User: I'm looking at one face of a Bacteroidota toxin, a VapC-family member of a type II toxin-antitoxin system, where helices, loops and the edge of a strand meet. A nanobody is meant to cover that face. These are the starting sequences.

Target: MEQRYLIDTNVIIDNFGNKLTEKGKMLLYSVDVIISAVTKIELLGWMNATEMQLLPLYAFIDIATILPIDDAVIEKTITIRQTKKIALGDAIISATALVHNLTIISRNTSDFKNIDNLMVVNPYED

Starting nanobody: DVQLQASGGGSVQAGGSLRLSCVASQNISDFYILGWYRQVPGSQRERVALIFGQRPSYAGSVEGRFTISRDNAKNSIYLQMNNLKPEDSAVYYCRAIGPEDYWGQGTQVTVSS

A model of the two together, with the target as the first chain:
Amino acid sequence: MEQRYLIDTNVIIDNFGNKLTEKGKMLLYSVDVIISAVTKIELLGWMNATEMQLLPLYAFIDIATILPIDDAVIEKTITIRQTKKIALGDAIISATALVHNLTIISRNTSDFKNIDNLMVVNPYED
Amino acid sequence: DVQLQASGGGSVQAGGSLRLSCVASQNISDFYILGWYRQVPGSQRERVALIFGQRPSYAGSVEGRFTISRDNAKNSIYLQMNNLKPEDSAVYYCRAIGPEDYWGQGTQVTVSS
Repeated sequence: MEQRYLIDTNVIIDNFGNKLTEKGKMLLYSVDVIISAVTKIELLGWMNATEMQLLPLYAFIDIATILPIDDAVIEKTITIRQTKKIALGDAIISATALVHNLTIISRNTSDFKNIDNLMVVNPYED
Repeated sequence: DVQLQASGGGSVQAGGSLRLSCVASQNISDFYILGWYRQVPGSQRERVALIFGQRPSYAGSVEGRFTISRDNAKNSIYLQMNNLKPEDSAVYYCRAIGPEDYWGQGTQVTVSS
């Protein structure tokens, strides 16, 4: 079966800042671009962002599949937050991954570590 | 900085084919998104085809007729345009997006009925 991924905000920012490792780039370039609606908000919701900073992000959003915060994601987010202290954004991203059977690509795997059945990979680790 | 040189435009009859090329001055493996846009006078540039890694994406109006490809060894991207229609007439621009966003100078495609 083809493994599909949900890409977290910091990985996308680091790619455009040329901060990913070569292995991170190889992973990111080999997968479908799937992101949460939370990730779109975080990427484009910069106060005082310059046009130069936003231009590549708009192109990235144009090729991305953006998964909505629909009823299934909302219900899963509620369940997660009832059982674990977690930031709302991370809870929504975790719920989106679980509902859609996706593995999260993120630098901060510790934020997701204690969520049952959630798969996370760190593209910065060898 | 990066320079993109687009070529391969010209005049063809409807139903004909053209192949556009865009040569970059540096390694195209350094870019996240590569692609082609087109513009008719008085309109904004519109997306034609993008490639992310090895995965192409097409505007609905060209899907099935156009094929984008890349050749990292030649620092080039291509647009094979088949079954051309008069509404495909435009200036075609290549684009490369990495840490920064670069555009080529464009190549004219004219399709006569």

What does the surface offer a binder?

Advisor: Mostly greasy ground with a few charges around it. Target residues Phe16, Leu28, Tyr29, Leu55, Pro56, Ala59, Phe60 and Ile63 offer nonpolar or aromatic surface, while Lys25, Asp32 and Asp62 carry charge. Asn15 and Asn18 add polar groups. Everything discussed here, structures and binding effects alike, is computed; nothing has been measured. The starting nanobody has no reliable modelled placement on the target, so its contacts can't be read.

User: Start with CDR3 of the binder. What does R95W do, trading a long positive side chain for a large aromatic one?

Advisor: R95W is inferior by the score, so Arg95 stays. Neither version has a dependable modelled pose, and the contacts therefore can't say why.

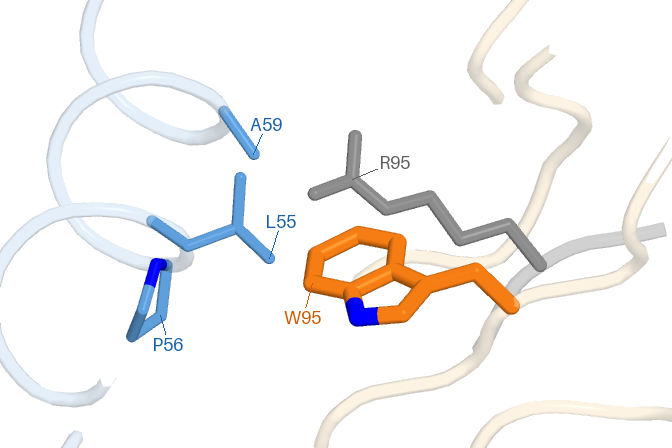
Close-up of R95W, with the old side chain in gray, the new one in orange and target residues Leu55, Pro56 and Ala59 in blue. These views use one predicted model apiece and draw its polar contacts as dashes; a bond that most other predictions lack is treated as absent in the text.

User: And R55Y, in CDR2? That also swaps a positive charge for an aromatic ring.

Advisor: Predicted binding is weaker with R55Y, and the starting design remains the template. Tyrosine gives up arginine's charge, but without a trustworthy placement before or after, linking that loss to the result would be guesswork.

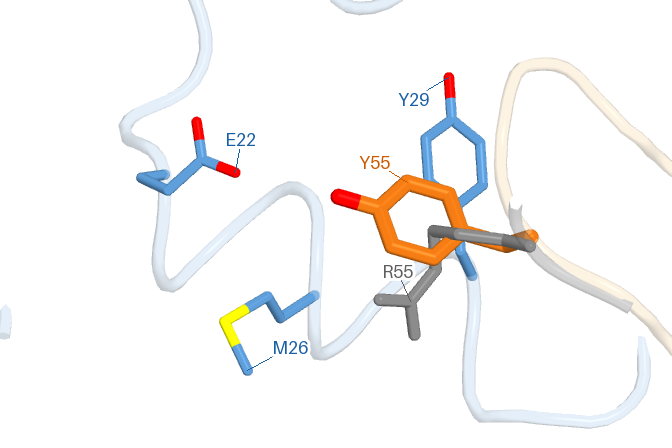
Close-up of R55Y near target residues Glu22, Met26 and Tyr29, with the old binder laid onto the new pose.

User: What about two neighbouring CDR1 changes together, Y32P/I33T?

Advisor: This pair is predicted to diminish binding, and neither change is kept. It removes an aromatic side chain at 32 and a greasy one at 33. The two were changed together, so the blame can't be divided, and no reliable pose shows what either residue touched.

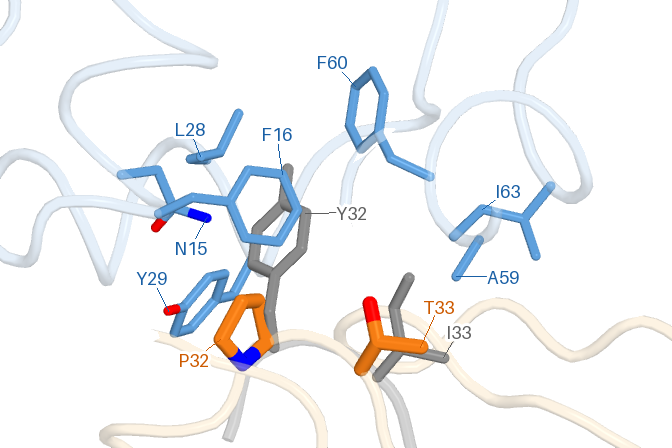
Close-up of Y32P/I33T, with target residues including Phe16, Tyr29, Ala59 and Phe60.

User: Next is F52I in CDR2. Both side chains are nonpolar, but only phenylalanine is aromatic.

Advisor: Predicted affinity decreases with F52I, so Phe52 stays. Isoleucine keeps the greasy character but loses the ring, which may matter here. The poses are too uncertain to test that idea.

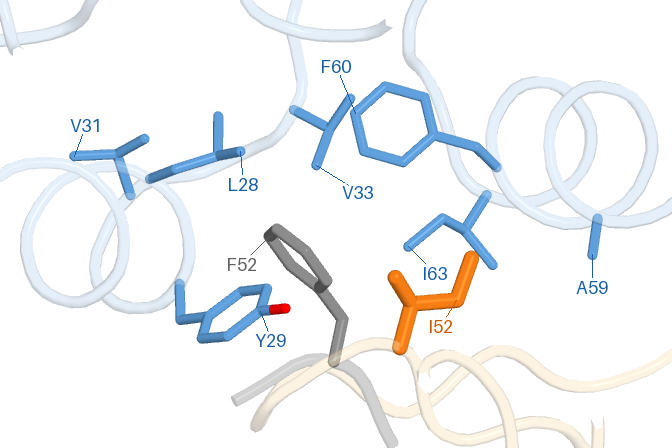
Close-up of F52I, with target residues including Leu28, Tyr29, Phe60 and Ile63.

User: Back to position 95, this time with R95Y. Tyrosine is smaller than tryptophan and has a hydroxyl.

Advisor: R95Y is inferior by the score too, and the template is unchanged. Two different aromatic residues have now scored below arginine at this position, though no dependable contact explains the preference.

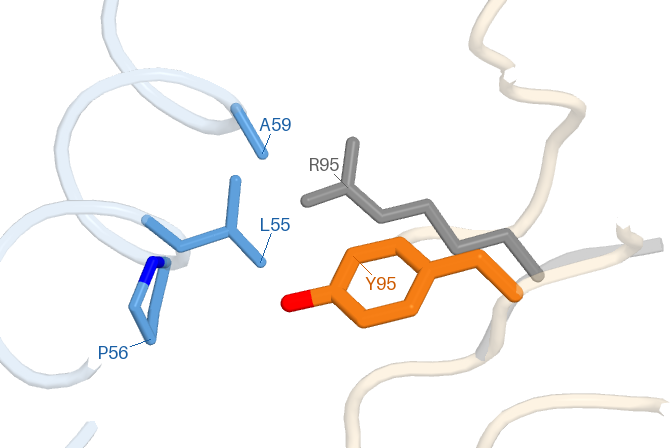
Close-up of R95Y beside target residues Leu55, Pro56 and Ala59.

User: How does R55K/P56G fare? It keeps a positive charge at 55 and puts the smallest residue at 56, both in CDR2.

Advisor: R55K/P56G is superior by the score and becomes the template. Lys55 now sits against the target's Asp32 and forms a salt bridge with it, an apt pairing of opposite charges. Gly56 makes no lasting contact. Arginine is positive as well, so charge alone doesn't explain the gain, and the two changes aren't separated.

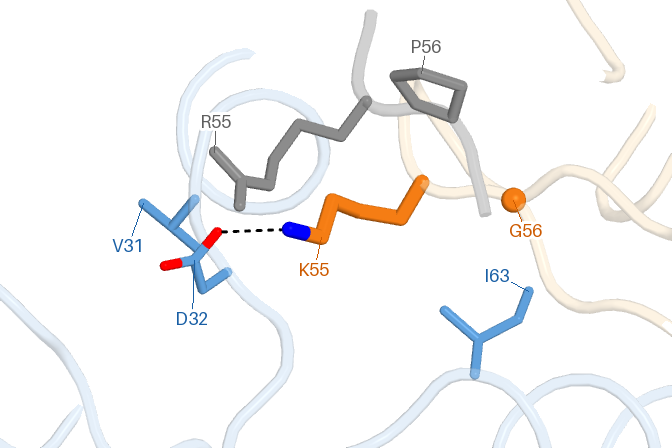
Close-up of R55K/P56G near target residues Val31, Asp32 and Ile63.

User: With Lys55 and Gly56 in place, what does S57R do? Ser57 is a small CDR2 residue resting on the target's Ile63.

Advisor: Predicted binding is essentially unchanged, so the template keeps Ser57. Arg57 still packs against Ile63 and adds hydrogen bonds to that residue's backbone and to Thr65. Those extra polar contacts bring no clear predicted benefit.

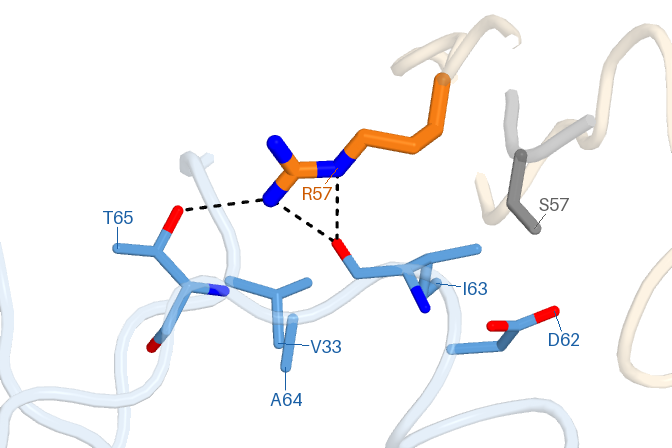
Close-up of S57R, with target residues including Asp62, Ile63 and Thr65.

User: Then K55W/R95M, which removes a positive charge from CDR2 and another from CDR3?

Advisor: Predicted binding is much weaker, and both changes are dropped. In the template, Lys55 pairs with Asp32, while Arg95 only grazes Leu55. Neither replacement has a reliable modelled contact. Losing the charge pair with Asp32 is a plausible factor, but the double change doesn't isolate it.

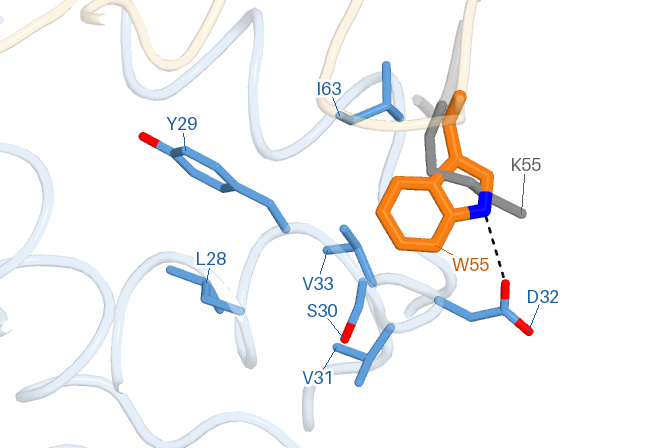
Close-up of the K55W part of K55W/R95M, with target residues including Tyr29, Asp32 and Ile63.

User: What happens with G53P, at a CDR2 glycine that lightly touches the target's Tyr29?

Advisor: G53P is predicted to diminish binding, so Gly53 remains. The contact it had was slight, and the variant has no dependable pose. Proline adds bulk where glycine has no side chain, which may be hard to fit in.

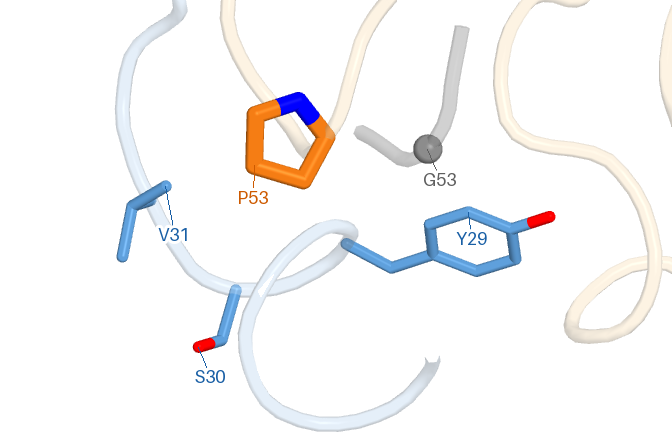
Close-up of G53P near target residues Tyr29, Ser30 and Val31.

User: And I33D? In the template, this CDR1 isoleucine packs against Ala59.

Advisor: Predicted affinity decreases sharply, and Ile33 stays. Aspartate puts a negative charge where a greasy side chain had met nonpolar surface, a likely reason for the drop. No trustworthy placement remains for the variant.

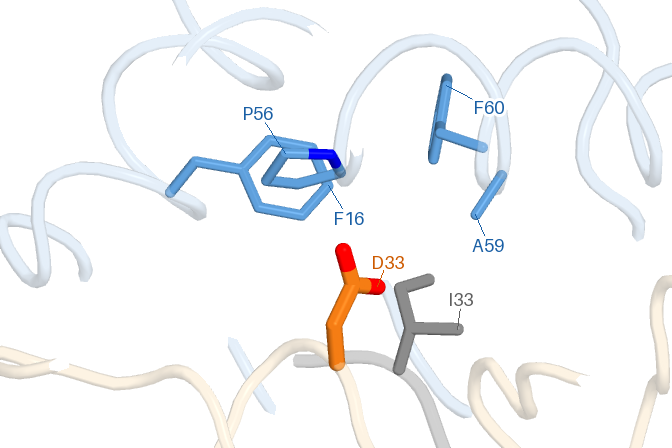
Close-up of I33D beside target residues Phe16, Pro56, Ala59 and Phe60.

User: Now F52R. Phe52 packs on the target's Leu28, Tyr29, Val33, Phe60 and Ile63.

Advisor: F52R is far inferior by the score, so the template holds on to Phe52. Arginine is long enough to reach a good deal, but its charge is probably a poor match for such a greasy, partly aromatic setting. The variant's own contacts can't be read with confidence.

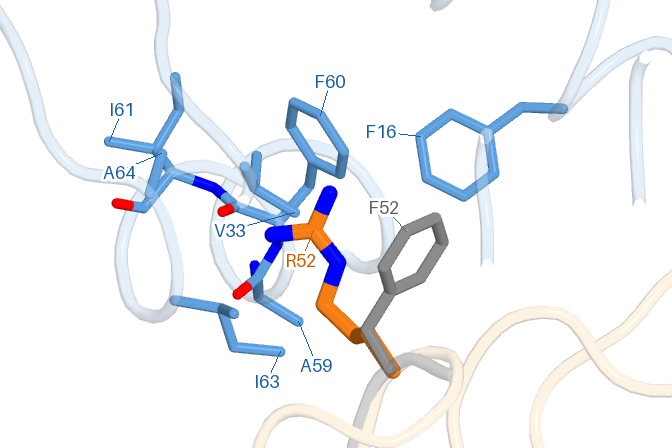
Close-up of F52R, laid onto the earlier design's pose, with target residues including Phe16, Phe60 and Ile63.

User: What about S57G/I97V? Ser57 touches Ile63, and Ile97 in CDR3 packs on Leu55 and Pro56.

Advisor: Predicted binding is reduced, and neither change is carried forward. Glycine has no side chain to offer Ile63, and valine is a little smaller than isoleucine, so both could cost some packing. The model can't place the variant reliably, nor does the pair show which change matters more.

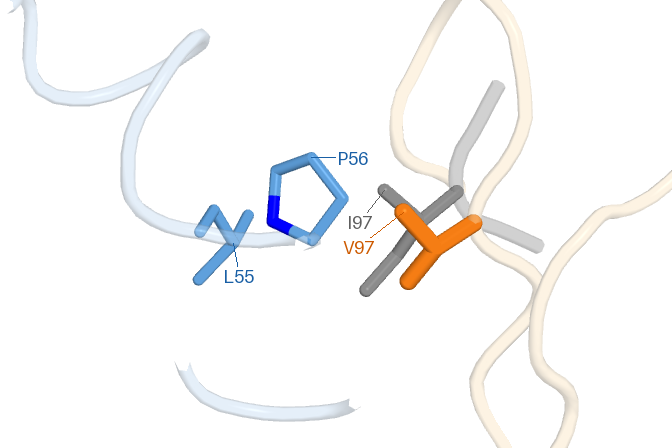
Close-up of the I97V part of S57G/I97V, beside target residues Leu55 and Pro56.

User: Try Q54I. Gln54 is a polar CDR2 residue that just brushes the target's Tyr29.

Advisor: Predicted binding is much stronger, and Q54I joins the template. Ile54 packs against Ser30 and Val31, and its backbone hydrogen-bonds with the backbone of Tyr29. A nonpolar side chain probably suits Val31 better than glutamine did. Elsewhere, the binder's Tyr32 gains contacts with Asn18, including a hydrogen bond, and Ile33 now packs on Pro56.

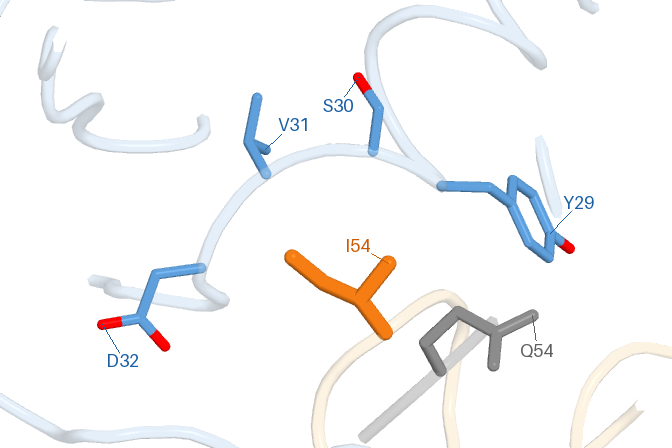
Close-up of Q54I near target residues Tyr29, Ser30, Val31 and Asp32.

User: Here is a larger set, Y32F/I33M/G53D/S57P. Tyr32 hydrogen-bonds to Asn18 and the backbone of Phe16, Ile33 packs on Pro56, Ala59, Phe60 and Ile63, Gly53 grazes Tyr29, and Ser57 contacts Asp62 and Ile63.

Advisor: This variant is predicted to diminish binding severely, and all four changes are left out. Phenylalanine lacks the hydroxyl tyrosine uses for its side-chain hydrogen bonds, which may contribute. With four changes at once and no reliable pose, no single one can be held responsible.

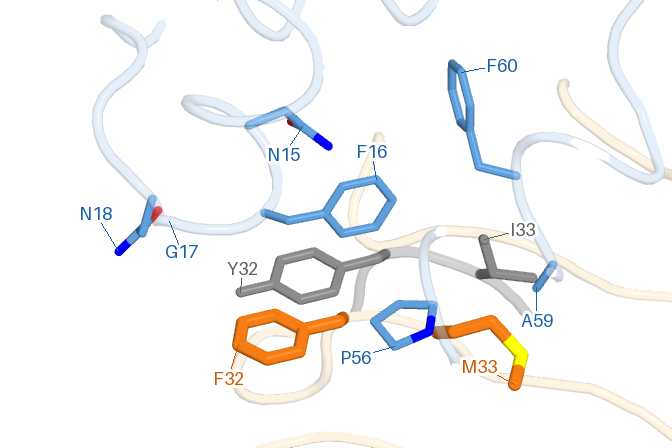
Close-up of the Y32F and I33M parts of Y32F/I33M/G53D/S57P, with target residues including Phe16, Asn18, Pro56 and Phe60.

User: What does S29F do in CDR1? Ser29 has no steady contact with the target.

Advisor: S29F is superior by the score and enters the template. Phe29 itself only skims Tyr29 of the target. Nearby, the binder's Phe31 gains a backbone hydrogen bond to Asn15 and packs on Asn18, while Ile33 reaches Phe16. Against that, Tyr32 loses its contacts with Phe16 and its hydrogen bond to Asn18. This mixed exchange doesn't clearly explain the gain.

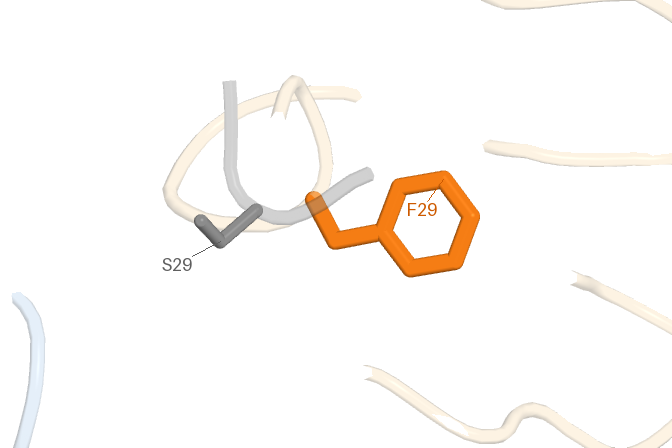
Close-up of S29F, with no target residue close enough to be drawn.

User: Back to position 52 with F52L. Phe52 now packs on Asn15, Phe16, Leu28, Tyr29 and Phe60.

Advisor: F52L is predicted to diminish binding, so phenylalanine stays. Leu52 packs on Tyr29, Phe60 and Ile63, but no longer on Asn15, Phe16 or Leu28. Leucine is smaller and lacks the ring, which probably limits its coverage. A new salt bridge between the binder's Asp30 and Lys25 doesn't make up the difference in the prediction.

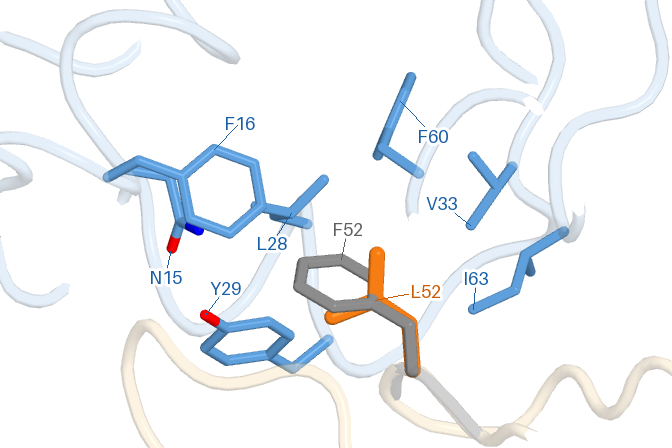
Close-up of F52L, with target residues including Phe16, Leu28, Tyr29 and Phe60.

User: And F52I/G53P, combining two CDR2 changes we've met separately?

Advisor: Predicted affinity decreases greatly, and the template keeps Phe52 and Gly53. Phe52 has broad contacts to lose, whereas Gly53 only brushes Tyr29. Each change also scored below its own template when tried alone, but the pair can't apportion the loss here, and the variant has no dependable placement.

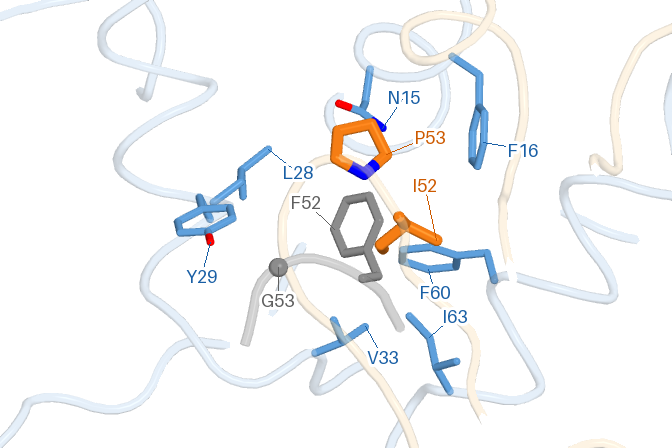
Close-up of F52I/G53P, with target residues including Leu28, Tyr29, Phe60 and Ile63.

User: Next, F29M/F31Y/K55I/P99V. Positions 29 and 31 are in CDR1, 55 in CDR2 and 99 in CDR3. Lys55 has its salt bridge with Asp32 and hydrogen bonds to Thr65 and the backbone of Val33.

Advisor: Predicted binding is stronger, and all four changes enter the template. Tyr31 keeps the backbone hydrogen bonds to Asn15 and Tyr29 that Phe31 had, and its side chain adds one to the backbone of Leu20. Ile55 gives up lysine's polar contacts but packs on Asp32, Val33 and Ile63. Met29 has no steady contact, and Val99 makes only light ones. Asp30 also gains a salt bridge with Lys25. The added tyrosine hydroxyl may help, but the gain belongs to the set.

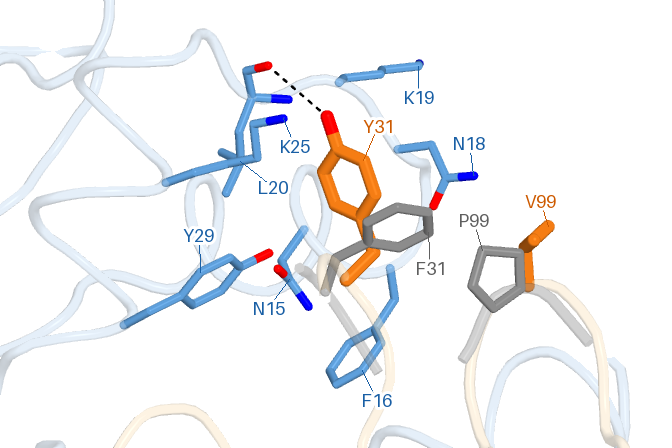
Close-up of the F31Y and P99V parts of F29M/F31Y/K55I/P99V, with target residues including Asn15, Asn18, Leu20 and Lys25.

User: What about D30L/F52D? Asp30 pairs with Lys25, and Phe52 packs on Asn15, Leu28, Tyr29 and Phe60.

Advisor: D30L/F52D is far inferior by the score, and the template stands. Leucine can't form the salt bridge with Lys25, and aspartate brings charge to a largely greasy contact area. Both are plausible costs, though they aren't separated, and the variant's pose is unreliable.

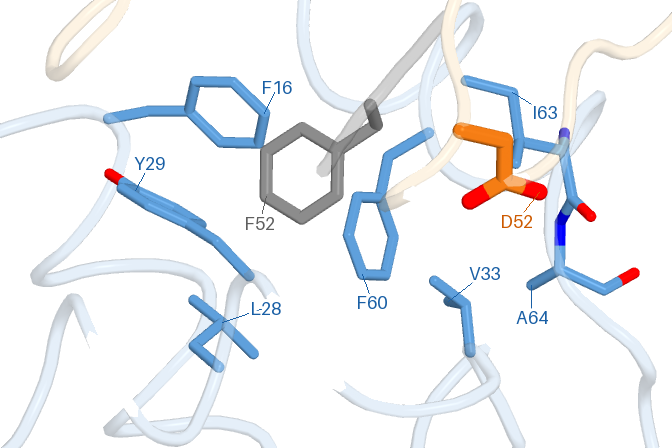
Close-up of the F52D part of D30L/F52D, laid onto the earlier design's pose, with target residues including Leu28, Tyr29 and Phe60.

User: Which design comes out on top overall, and how does it differ from the start?

Advisor: It is the template carrying S29M, F31Y, Q54I, R55I, P56G and P99V relative to the start. Its predicted binding is much stronger than the starting design's, and its modelled interface is now confident.

Final nanobody: DVQLQASGGGSVQAGGSLRLSCVASQNIMDYYILGWYRQVPGSQRERVALIFGIIGSYAGSVEGRFTISRDNAKNSIYLQMNNLKPEDSAVYYCRAIGVEDYWGQGTQVTVSS

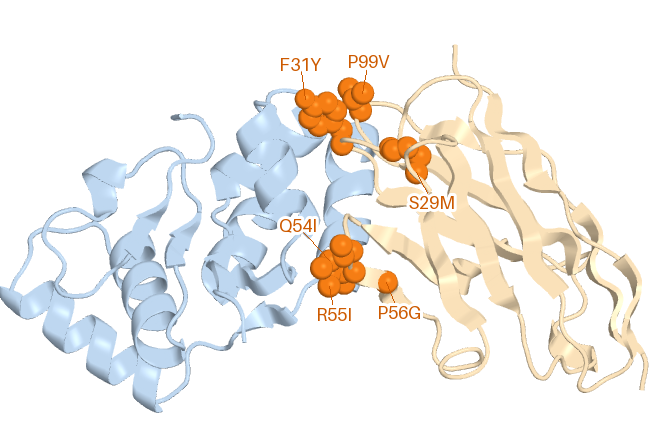
The whole final complex, with the target in pale blue, the binder in pale orange and the side chains that differ from the start as orange spheres.

User: So what does this target want from a binder?

Advisor: The predictions favor a greasy core with selected polar contacts around it. Position 52 is the clearest case: phenylalanine outscores isoleucine, leucine and arginine in single changes, and the variants pairing isoleucine or aspartate with another change also do poorly. A large aromatic side chain suits the area around Leu28, Tyr29 and Phe60.

Position 33 favors isoleucine, which finally packs on Phe16, Ala59, Phe60 and Ile63. Aspartate is strongly disfavored there; threonine and methionine were tried only in losing combinations. At 54, isoleucine is much preferred to glutamine. In CDR3, Ile97 covers Leu55 and Pro56, though valine's effect there was never isolated.

Around this core, Asp30 pairs with Lys25, Tyr31 bonds with the loop and helix residues nearby, and the framework's Arg47 pairs with Asp62. These contacts look worth keeping, but none was tested by a change of its own.

Position 55 is less settled. Lysine and isoleucine both appear in improved sets, one pairing with Asp32 and the other packing beside it, while tyrosine alone scores worse than arginine. Position 57 tolerates arginine without clear gain. Arginine at 95 is favored over tryptophan and tyrosine, for reasons the contacts leave open.

What to avoid, then, is charge at 33 or 52, a smaller side chain in place of Phe52, and proline at 53. Changes at several contact positions at once also call for caution, because they can hide which one matters.